The starting design was a 121-residue nanobody set against a plasmid stabilization protein from Hyphomicrobiales, lying across a mostly helical face. The structures and binding effects described here were computed, not measured, and may be mistaken.

Target sequence: MRVELAAKAESDLRDIALFIAADNPARAMSFYEELETACLELARFPERFQVIHSSDGAEIRRRVYGKYVILYRFFKIRIVVLRVVRGSINLDALFDGSDSEI

Starting nanobody: QVQLQESGGGLVQAGGSLRLSCTYSGQTFIIDLMGWFRQAPGKERETVATIYLGGGRTQYADAVKGRFTISRDNAKDTVYLEMNSLKPEDTAVYYCASISTGGGFKFSVNWGQGTQVTVSS

In silico complex, binder last:
């Protein structure tokens, strides 16, 4: 089972890490490692977390991690992390006019 | 592996100016962010200024706003910290750091060796 990052998820992780690193590079490093671990752990039990959106047979699931949420899709042998965003963001707005490419 | 070389530190009178330089080399991924950080004796290392190399956006600690300027010269692979109106409380070891995210889950922070800045009354 393989965990991959969508382009927007890579940008999300970069933005989070750089935001923290501007004030505390060591904490940015440790938090980035925590997020990496949380994403890679999805492969152990990929259907464990809540489905929050379903379209065209594709389910988007949410893992809460601290102040952030990890949005991902599970395909037979792989997981694609779609986004990593602040938990305060309006998740419904992420799906406006958009399907699986959020 | 990114290598960083700092220069330009020294002793200066209060009200004086210095320019620090940080030259980077050996990168295999694009550096996203460069910054200057400082540590005074008995204190924790703190951010002074940062610059995004992609877009040039800068950020400054409140204590240095209006006095310090961070800038870059892409032709020389160098980031500068111009320090004006220096105060004794600016006395510290100043460190340059580079931050690269790379592809996938890659994230690295590289630190320079530090350069001493001493501001006398």
């Amino acid at each position: 089972m393989r965990v991959e990052l969508a382009a927007k998820a890579e940008s999300d992780l970069r933005d989070i890490a750089l935001f923290i690193a501007a004030d505390n590079p060591a904490r940015a490093m440790s938090f980035y490692e925590e997020l990496e671990t949380a994403c890679l752990e999805l492969a152990r039990f990929p259907e464990r977390f809540q489905v929050i959106h379903s379209s065209d047979g594709a389910e988007i699931r949410r893992r809460v991690y601290g102040k952030y949420v990890i949005l991902y899709r599970f395909f037979k042998i792989r997981i694609v992390v779609l986004r990593v965003v602040r938990g305060s963001i309006n998740l419904d707005a992420l799906f406006d006019g958009s399907d699986s490419e959020i | 592996q990114v290598q960083l070389q700092e220069s330009g530190g020294g002793l200066v009178q209060a009200g004086g100016s210095l320019r620090l330089s940080c030259t980077y080399s050996g990168q295999t991924f694009i550096i996203d962010l460069m910054g200057w950080f400082r540590q005074a004796p008995g204190k924790e290392r703190e951010t002074v200024a940062t610059i995004y190399l992609g877009g040039g956006r800068t950020q400054y600690a409140d204590a240095v706003k209006g006095r310090f300027t961070i800038s870059r010269d892409n032709a020389k692979d160098t980031v500068y910290l111009e320090m004006n109106s220096l105060k004794p409380e600016d006395t510290a070891v100043y460190y340059c750091a580079s931050i690269s995210t790379g592809g996938g889950f890659k994230f690295s922070v590289n630190w320079g060796q530090g350069t001493q800045v001493t501001v006398s009354s």

Numbering runs sequentially along each chain, not by an antibody scheme. In the nanobody's CDR3, F105 sat among target L5, L13, E36, C39 and L40, and F107 lay against A17, A28, M29 and Y32. T101 hydrogen-bonded to target R14, and the G104 backbone to E10. Binder D32 and L33 of CDR1, T50 and Y52 of CDR2 and I99 of CDR3 gathered around target L18, A21 and A22. From the framework, T47 bonded to the backbone of target A22 and D23, while F37 and W111 joined CDR3's V109 over target P25. Each trial was made on the best design so far, called the parent sequence.

The predicted effect of K106→G, judged against the parent sequence, was a reduction in binding. This CDR3 lysine had only grazed target Y32, and glycine merely brushed Y32 and R14. Binder T47 gained contact with target D23, but G104 lost its bond to E10 and F105 slipped off L13 and C39. A flexible glycine may have loosened the loop that positioned F105.

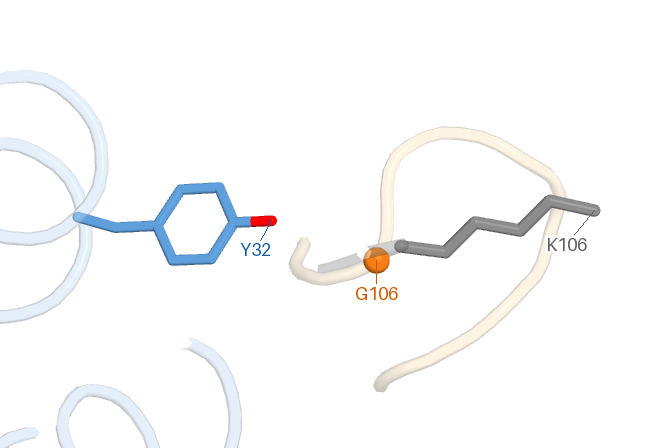
Binder K106→G near target Y32, the old binder laid onto the new pose, with the old side chain gray, the new one orange and target residues blue. The close-ups each come from a single predicted structure, whose polar contacts are dashed; the description keeps to bonds found in a majority of the models.

The computed verdict on F107→W was sharply reduced binding. Phenylalanine had fitted against target A17, A28, M29 and Y32, whereas the tryptophan variant could not be placed reliably. The larger ring system was probably more than this space between helices could hold.

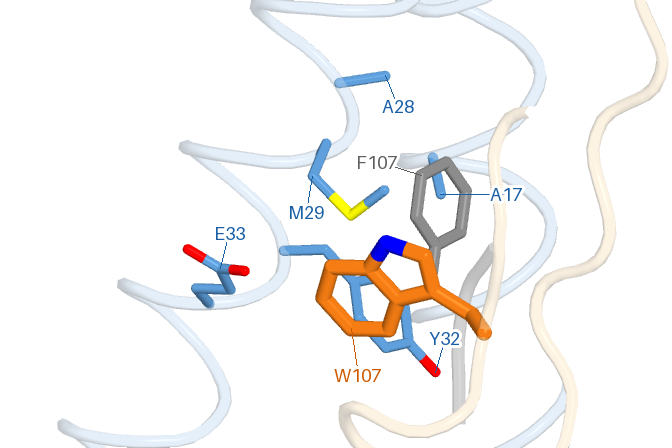
Binder F107→W laid onto the parent's pose, with target A17, A28, M29, Y32 and E33.

Following T101→N + G104→Y, the modelled complex showed severely impaired binding. These CDR3 positions had supplied hydrogen bonds to target R14 and E10, and no dependable arrangement emerged once both were replaced. Asparagine lacks threonine's branched shape and tyrosine restricts a backbone more than glycine does, but this trial could not apportion the blame.

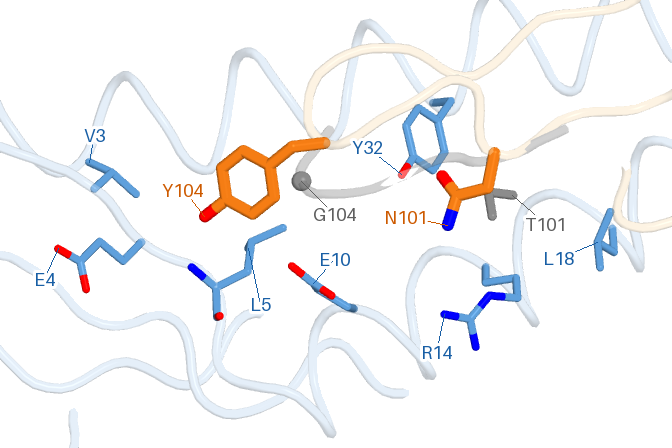
Binder T101→N + G104→Y laid onto the parent's pose, with target residues including L5, E10 and R14.

The predicted effect of G104→V was weaker binding. Valine rested against target E10 in place of the backbone hydrogen bond. The backbones of binder F105 and K106 found new bonds to target Y32, but F105 left L13 and C39. The loop appeared to have shifted, trading nonpolar burial for polar contacts that did not make up for it.

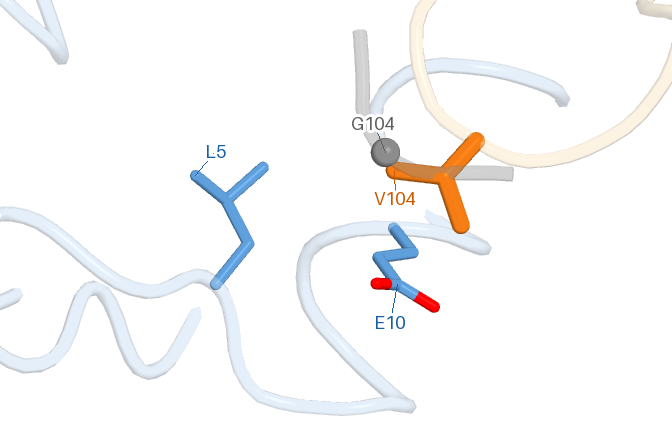
Binder G104→V beside target L5 and E10.

From what the model said, L33→F likely diminished binding greatly. The CDR1 leucine had nestled against target L18, A21 and A22, and with phenylalanine the complex had no trustworthy pose. Alanines let a partner come very close to a helix, so a rigid ring may have held the two surfaces apart.

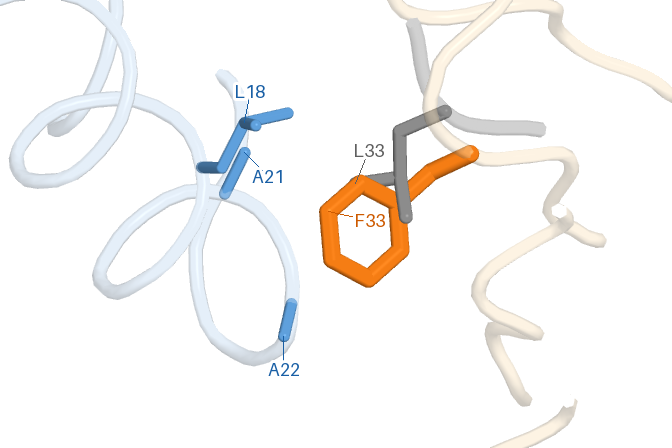
Binder L33→F with target L18, A21 and A22.

The effect of F105→R on predicted binding was a large reduction. The ring had been surrounded by target L5, L13, C39, L40 and E36, and the arginine variant found no convincing position. Although E36 offered an opposite charge, the site was mostly nonpolar, and burying a charged group there was presumably too costly.

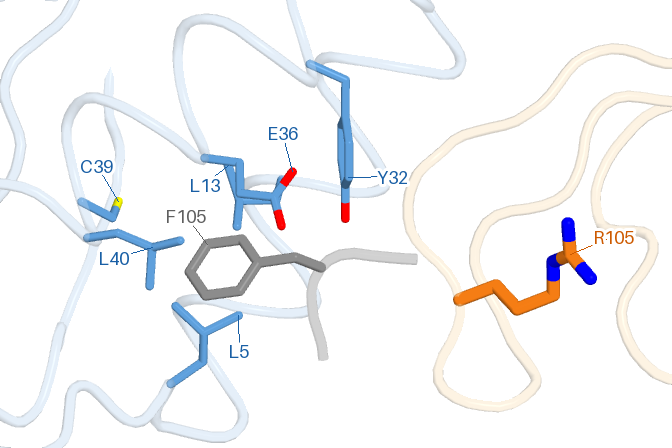
Binder F105→R laid onto the parent's pose, with target L5, L13, Y32, E36, C39 and L40.

The verdict on L33→M + F105→W was essentially unchanged binding in the prediction. Methionine kept the contacts with target L18, A21 and A22, tryptophan kept all those of the phenylalanine, and the binder's G104 backbone added a bond to target Y32. Both replacements preserved the hydrophobic character of their sites, though a gain from one could have masked a loss from the other. Neither was carried forward.

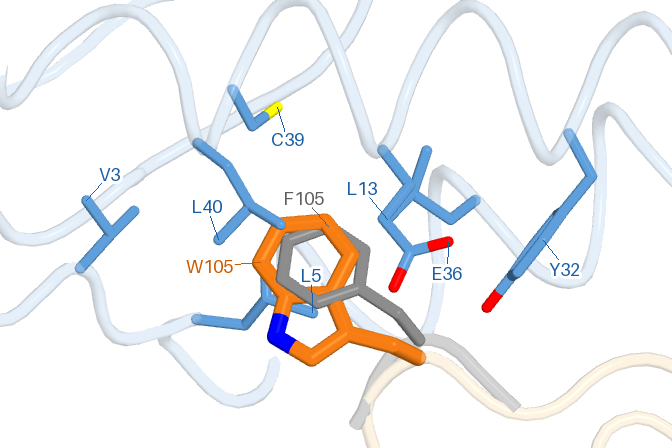
Binder F105→W with target residues including L5, L13, E36, C39 and L40.

Following L33→I, the predicted complex showed badly impaired binding. The fit against target L18, A21 and A22 gave way to an uncertain placement. Isoleucine matches leucine in size but branches next to the backbone. Together with the phenylalanine and methionine variants, this suggested that the position needed a particular shape, which leucine had and flexible methionine could imitate.

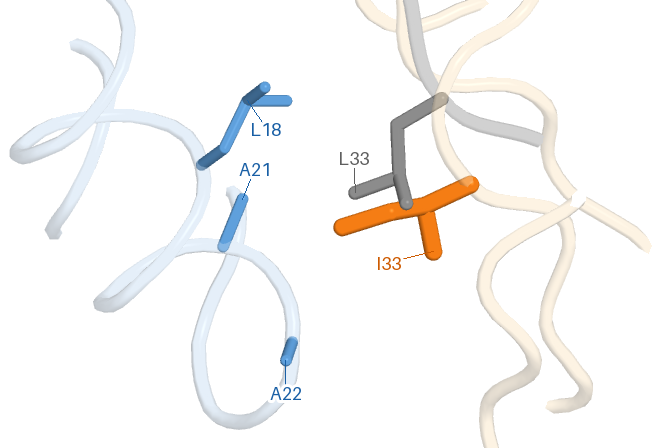
Binder L33→I with target L18, A21 and A22.

The expected effect of F105→E was that binding became much weaker. No credible pose remained. Glutamate would have brought a negative charge among target L5, L13, C39 and L40, next to the acidic E36. With both charges disfavored and tryptophan accommodated, the pocket appeared to call for a large hydrophobic group.

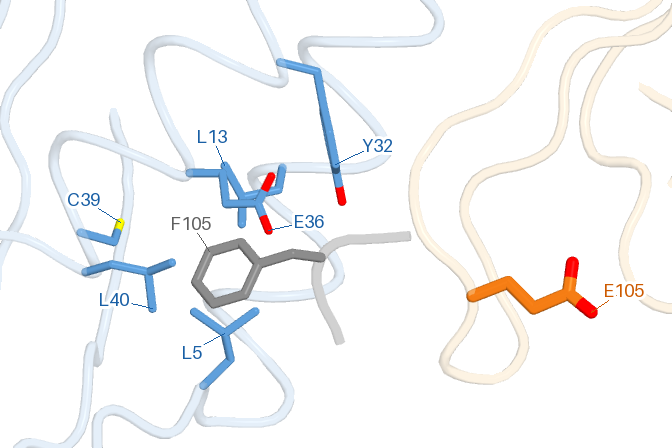
Binder F105→E laid onto the parent's pose, with target L5, L13, Y32, E36, C39 and L40.

According to the model, G104→Y on its own likely diminished binding. Tyrosine made no lasting contact with the target, and the bond to E10 disappeared. Binder T101 picked up target L18, but F105 again came away from L13 and C39. In this parent sequence, the loop apparently could not seat the added ring without disturbing its neighbor. The loss was milder than with T101→N + G104→Y, implying that the asparagine had added to that damage.

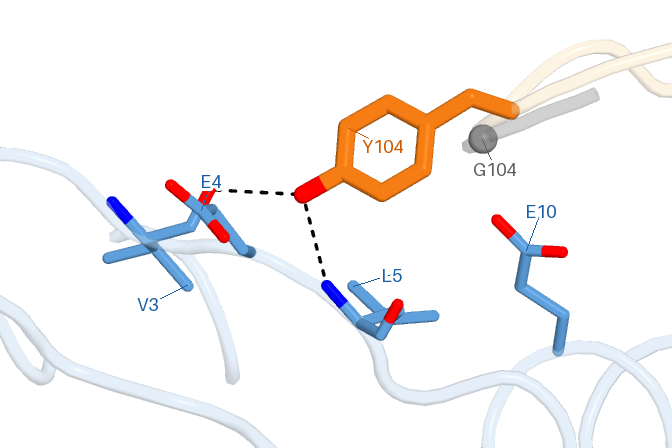
Binder G104→Y with target V3, E4, L5 and E10.

The computed effect of D32→L was a steep reduction in binding. The CDR1 aspartate had lain against target L18, which might seem to invite a hydrophobic partner, yet the leucine variant had no reliable pose. Target R14 was also nearby, so the negative charge may have mattered more than the contact with L18 suggested.

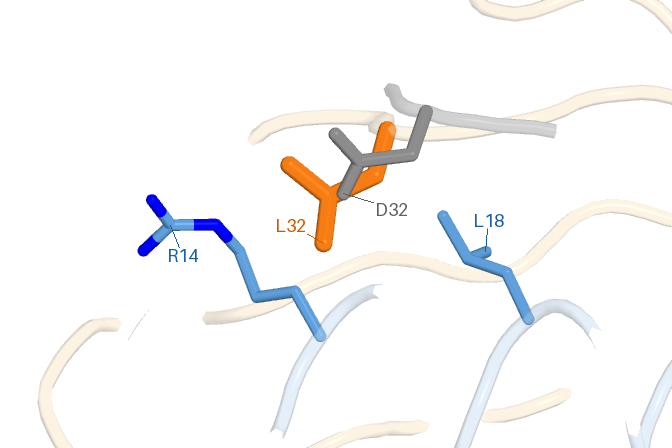
Binder D32→L with target R14 and L18.

The model's verdict on D32→R + Y52→I was heavily reduced binding. Both original residues had touched target L18, and the new pair left the nanobody without a well-defined position. Arginine at 32 would have put a positive charge near target R14, and isoleucine at 52 shortened the reach of CDR2. The shared loss of aspartate fitted the previous trial, but the two changes were not separated.

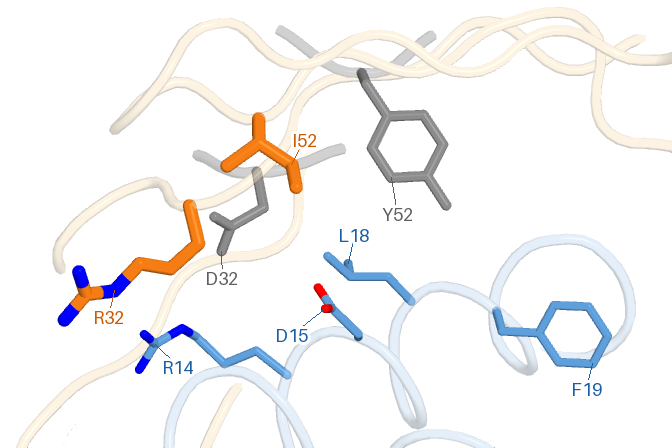
Binder D32→R + Y52→I with target R14, D15, L18 and F19.

Following T50→E, the computed complex showed greatly impaired binding. This small CDR2 threonine had pressed against target A22, and with glutamate the model settled on no clear arrangement. A longer, charged side chain probably found neither room nor a partner against the alanine.

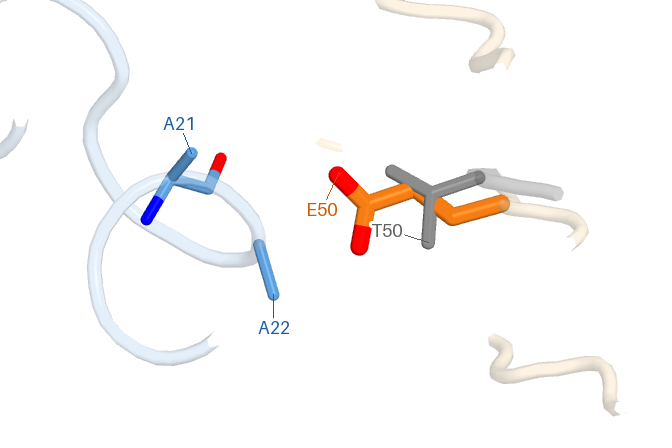
Binder T50→E with target A21 and A22.

The predicted effect of F107→I was stronger binding, and this variant became the parent sequence. Isoleucine held on to target A28, M29 and Y32 while giving up A17. Binder F105 now reached target L35 as well, although the G104 bond to E10 was lost. Set beside the tryptophan result, this suggested that a more compact hydrophobic residue at 107 let F105 settle further into its pocket.

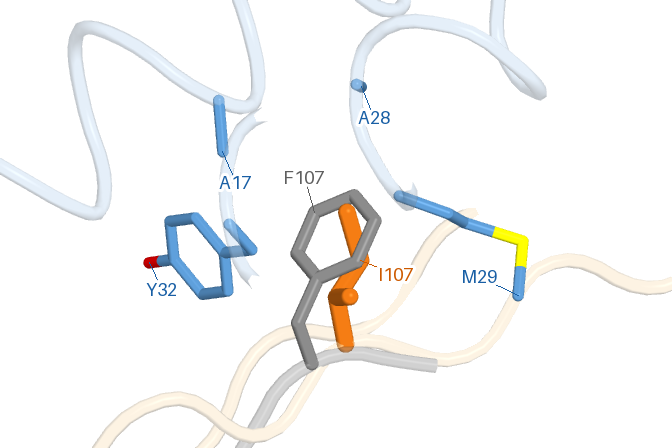
Binder F107→I with target A17, A28, M29 and Y32.

From what the model said, G104→N likely diminished binding by a wide margin. In the new parent sequence, glycine only skimmed target L5 and E10, and the asparagine variant could not be positioned with any certainty. Such slight contacts did not explain so large a loss, which may have come from the loop's conformation.

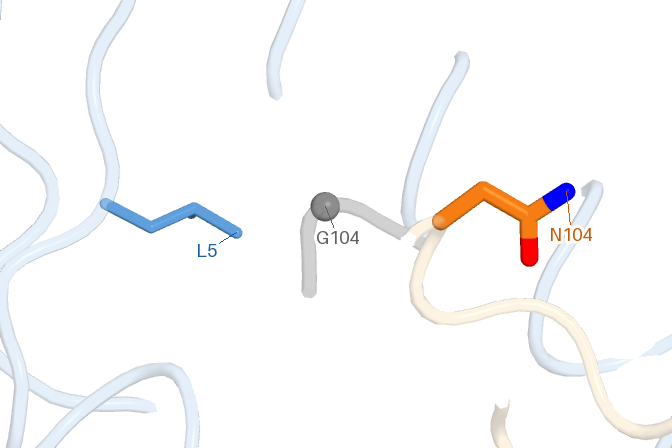
Binder G104→N laid onto the parent's pose, near target L5.

The predicted effect of Y52→R + G103→R was an improvement in binding, and both changes were carried forward. In CDR2, arginine lay against target L18 as tyrosine had. In CDR3, R103 made only glancing contact with target E10, like the glycine before it, but the G104 backbone regained its bond to E10. Added positive charge may have suited the acidic E10 and D15, though neither arginine formed a salt bridge and neither could be credited alone.

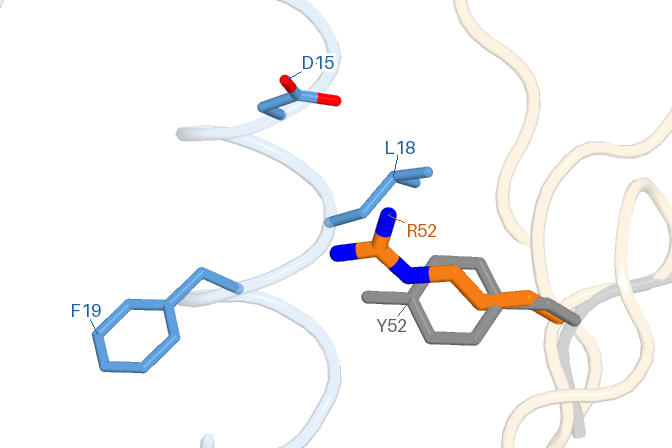
Binder Y52→R with target D15, L18 and F19.

The verdict on G104→Y, now made alongside R52, R103 and I107, was improved binding in the model, and the change was kept. Tyrosine retained the backbone bond to target E10, laid its ring against L5 and hydrogen-bonded to the backbone of V3. Binder R103 also closed up against E10. The same change had been unfavorable in the starting design, so the intervening changes had probably repositioned the loop enough for tyrosine to reach the target's strand.

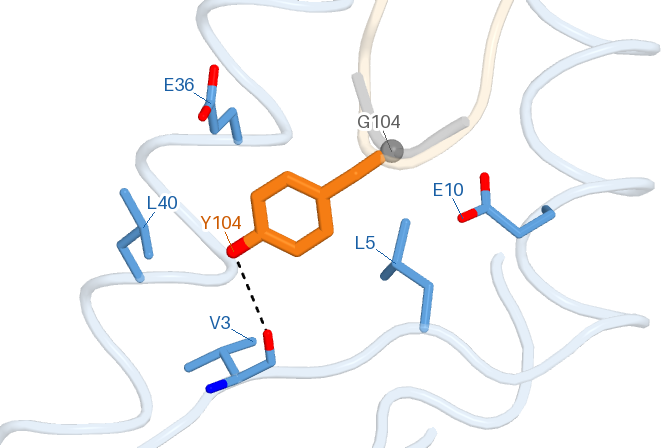
Binder G104→Y with target V3, L5, E10, E36 and L40.

The best design overall carried Y52→R + G103→R + G104→Y + F107→I. It was predicted to bind far better than the start, with a confidently modelled interface.

Final nanobody: QVQLQESGGGLVQAGGSLRLSCTYSGQTFIIDLMGWFRQAPGKERETVATIRLGGGRTQYADAVKGRFTISRDNAKDTVYLEMNSLKPEDTAVYYCASISTGRYFKISVNWGQGTQVTVSS

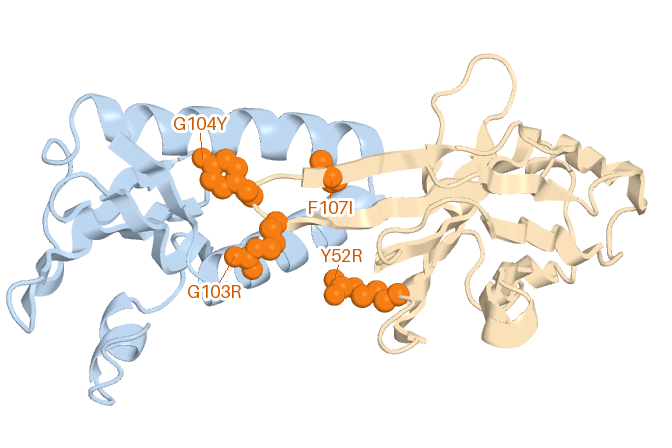
The whole final complex, with the target pale blue, the binder pale orange and side chains that differ from the start as orange spheres.

The predictions favored a CDR3 anchored by an aromatic residue at 105, enclosed in the final design by target L5, L13, L35, E36 and C39, with a compact hydrophobic residue at 107 against A28, M29 and Y32. Tyrosine at 104 extended the interface to target V3 and L5, but only in the altered loop. Charge at 105, tryptophan at 107, glycine at 106, and valine or asparagine at 104 were disfavored where tried, and the milder losses all drew F105 away from target L13 and C39.

Around target L18, A21 and A22, the predictions favored a close fit: leucine or possibly methionine at binder position 33 over phenylalanine or isoleucine, and threonine at 50 over glutamate. Aspartate was preferred at 32, where it ultimately formed a salt bridge with target R14. Arginines at 52 and 103 were favored as a pair, even though R52 sat close to the like charge of R14. Binder T47 on the backbone of target A22 and D23, I99 on A21, and F37, V109 and W111 over P25 were never varied, but supported the modelled interface in both the starting and final designs.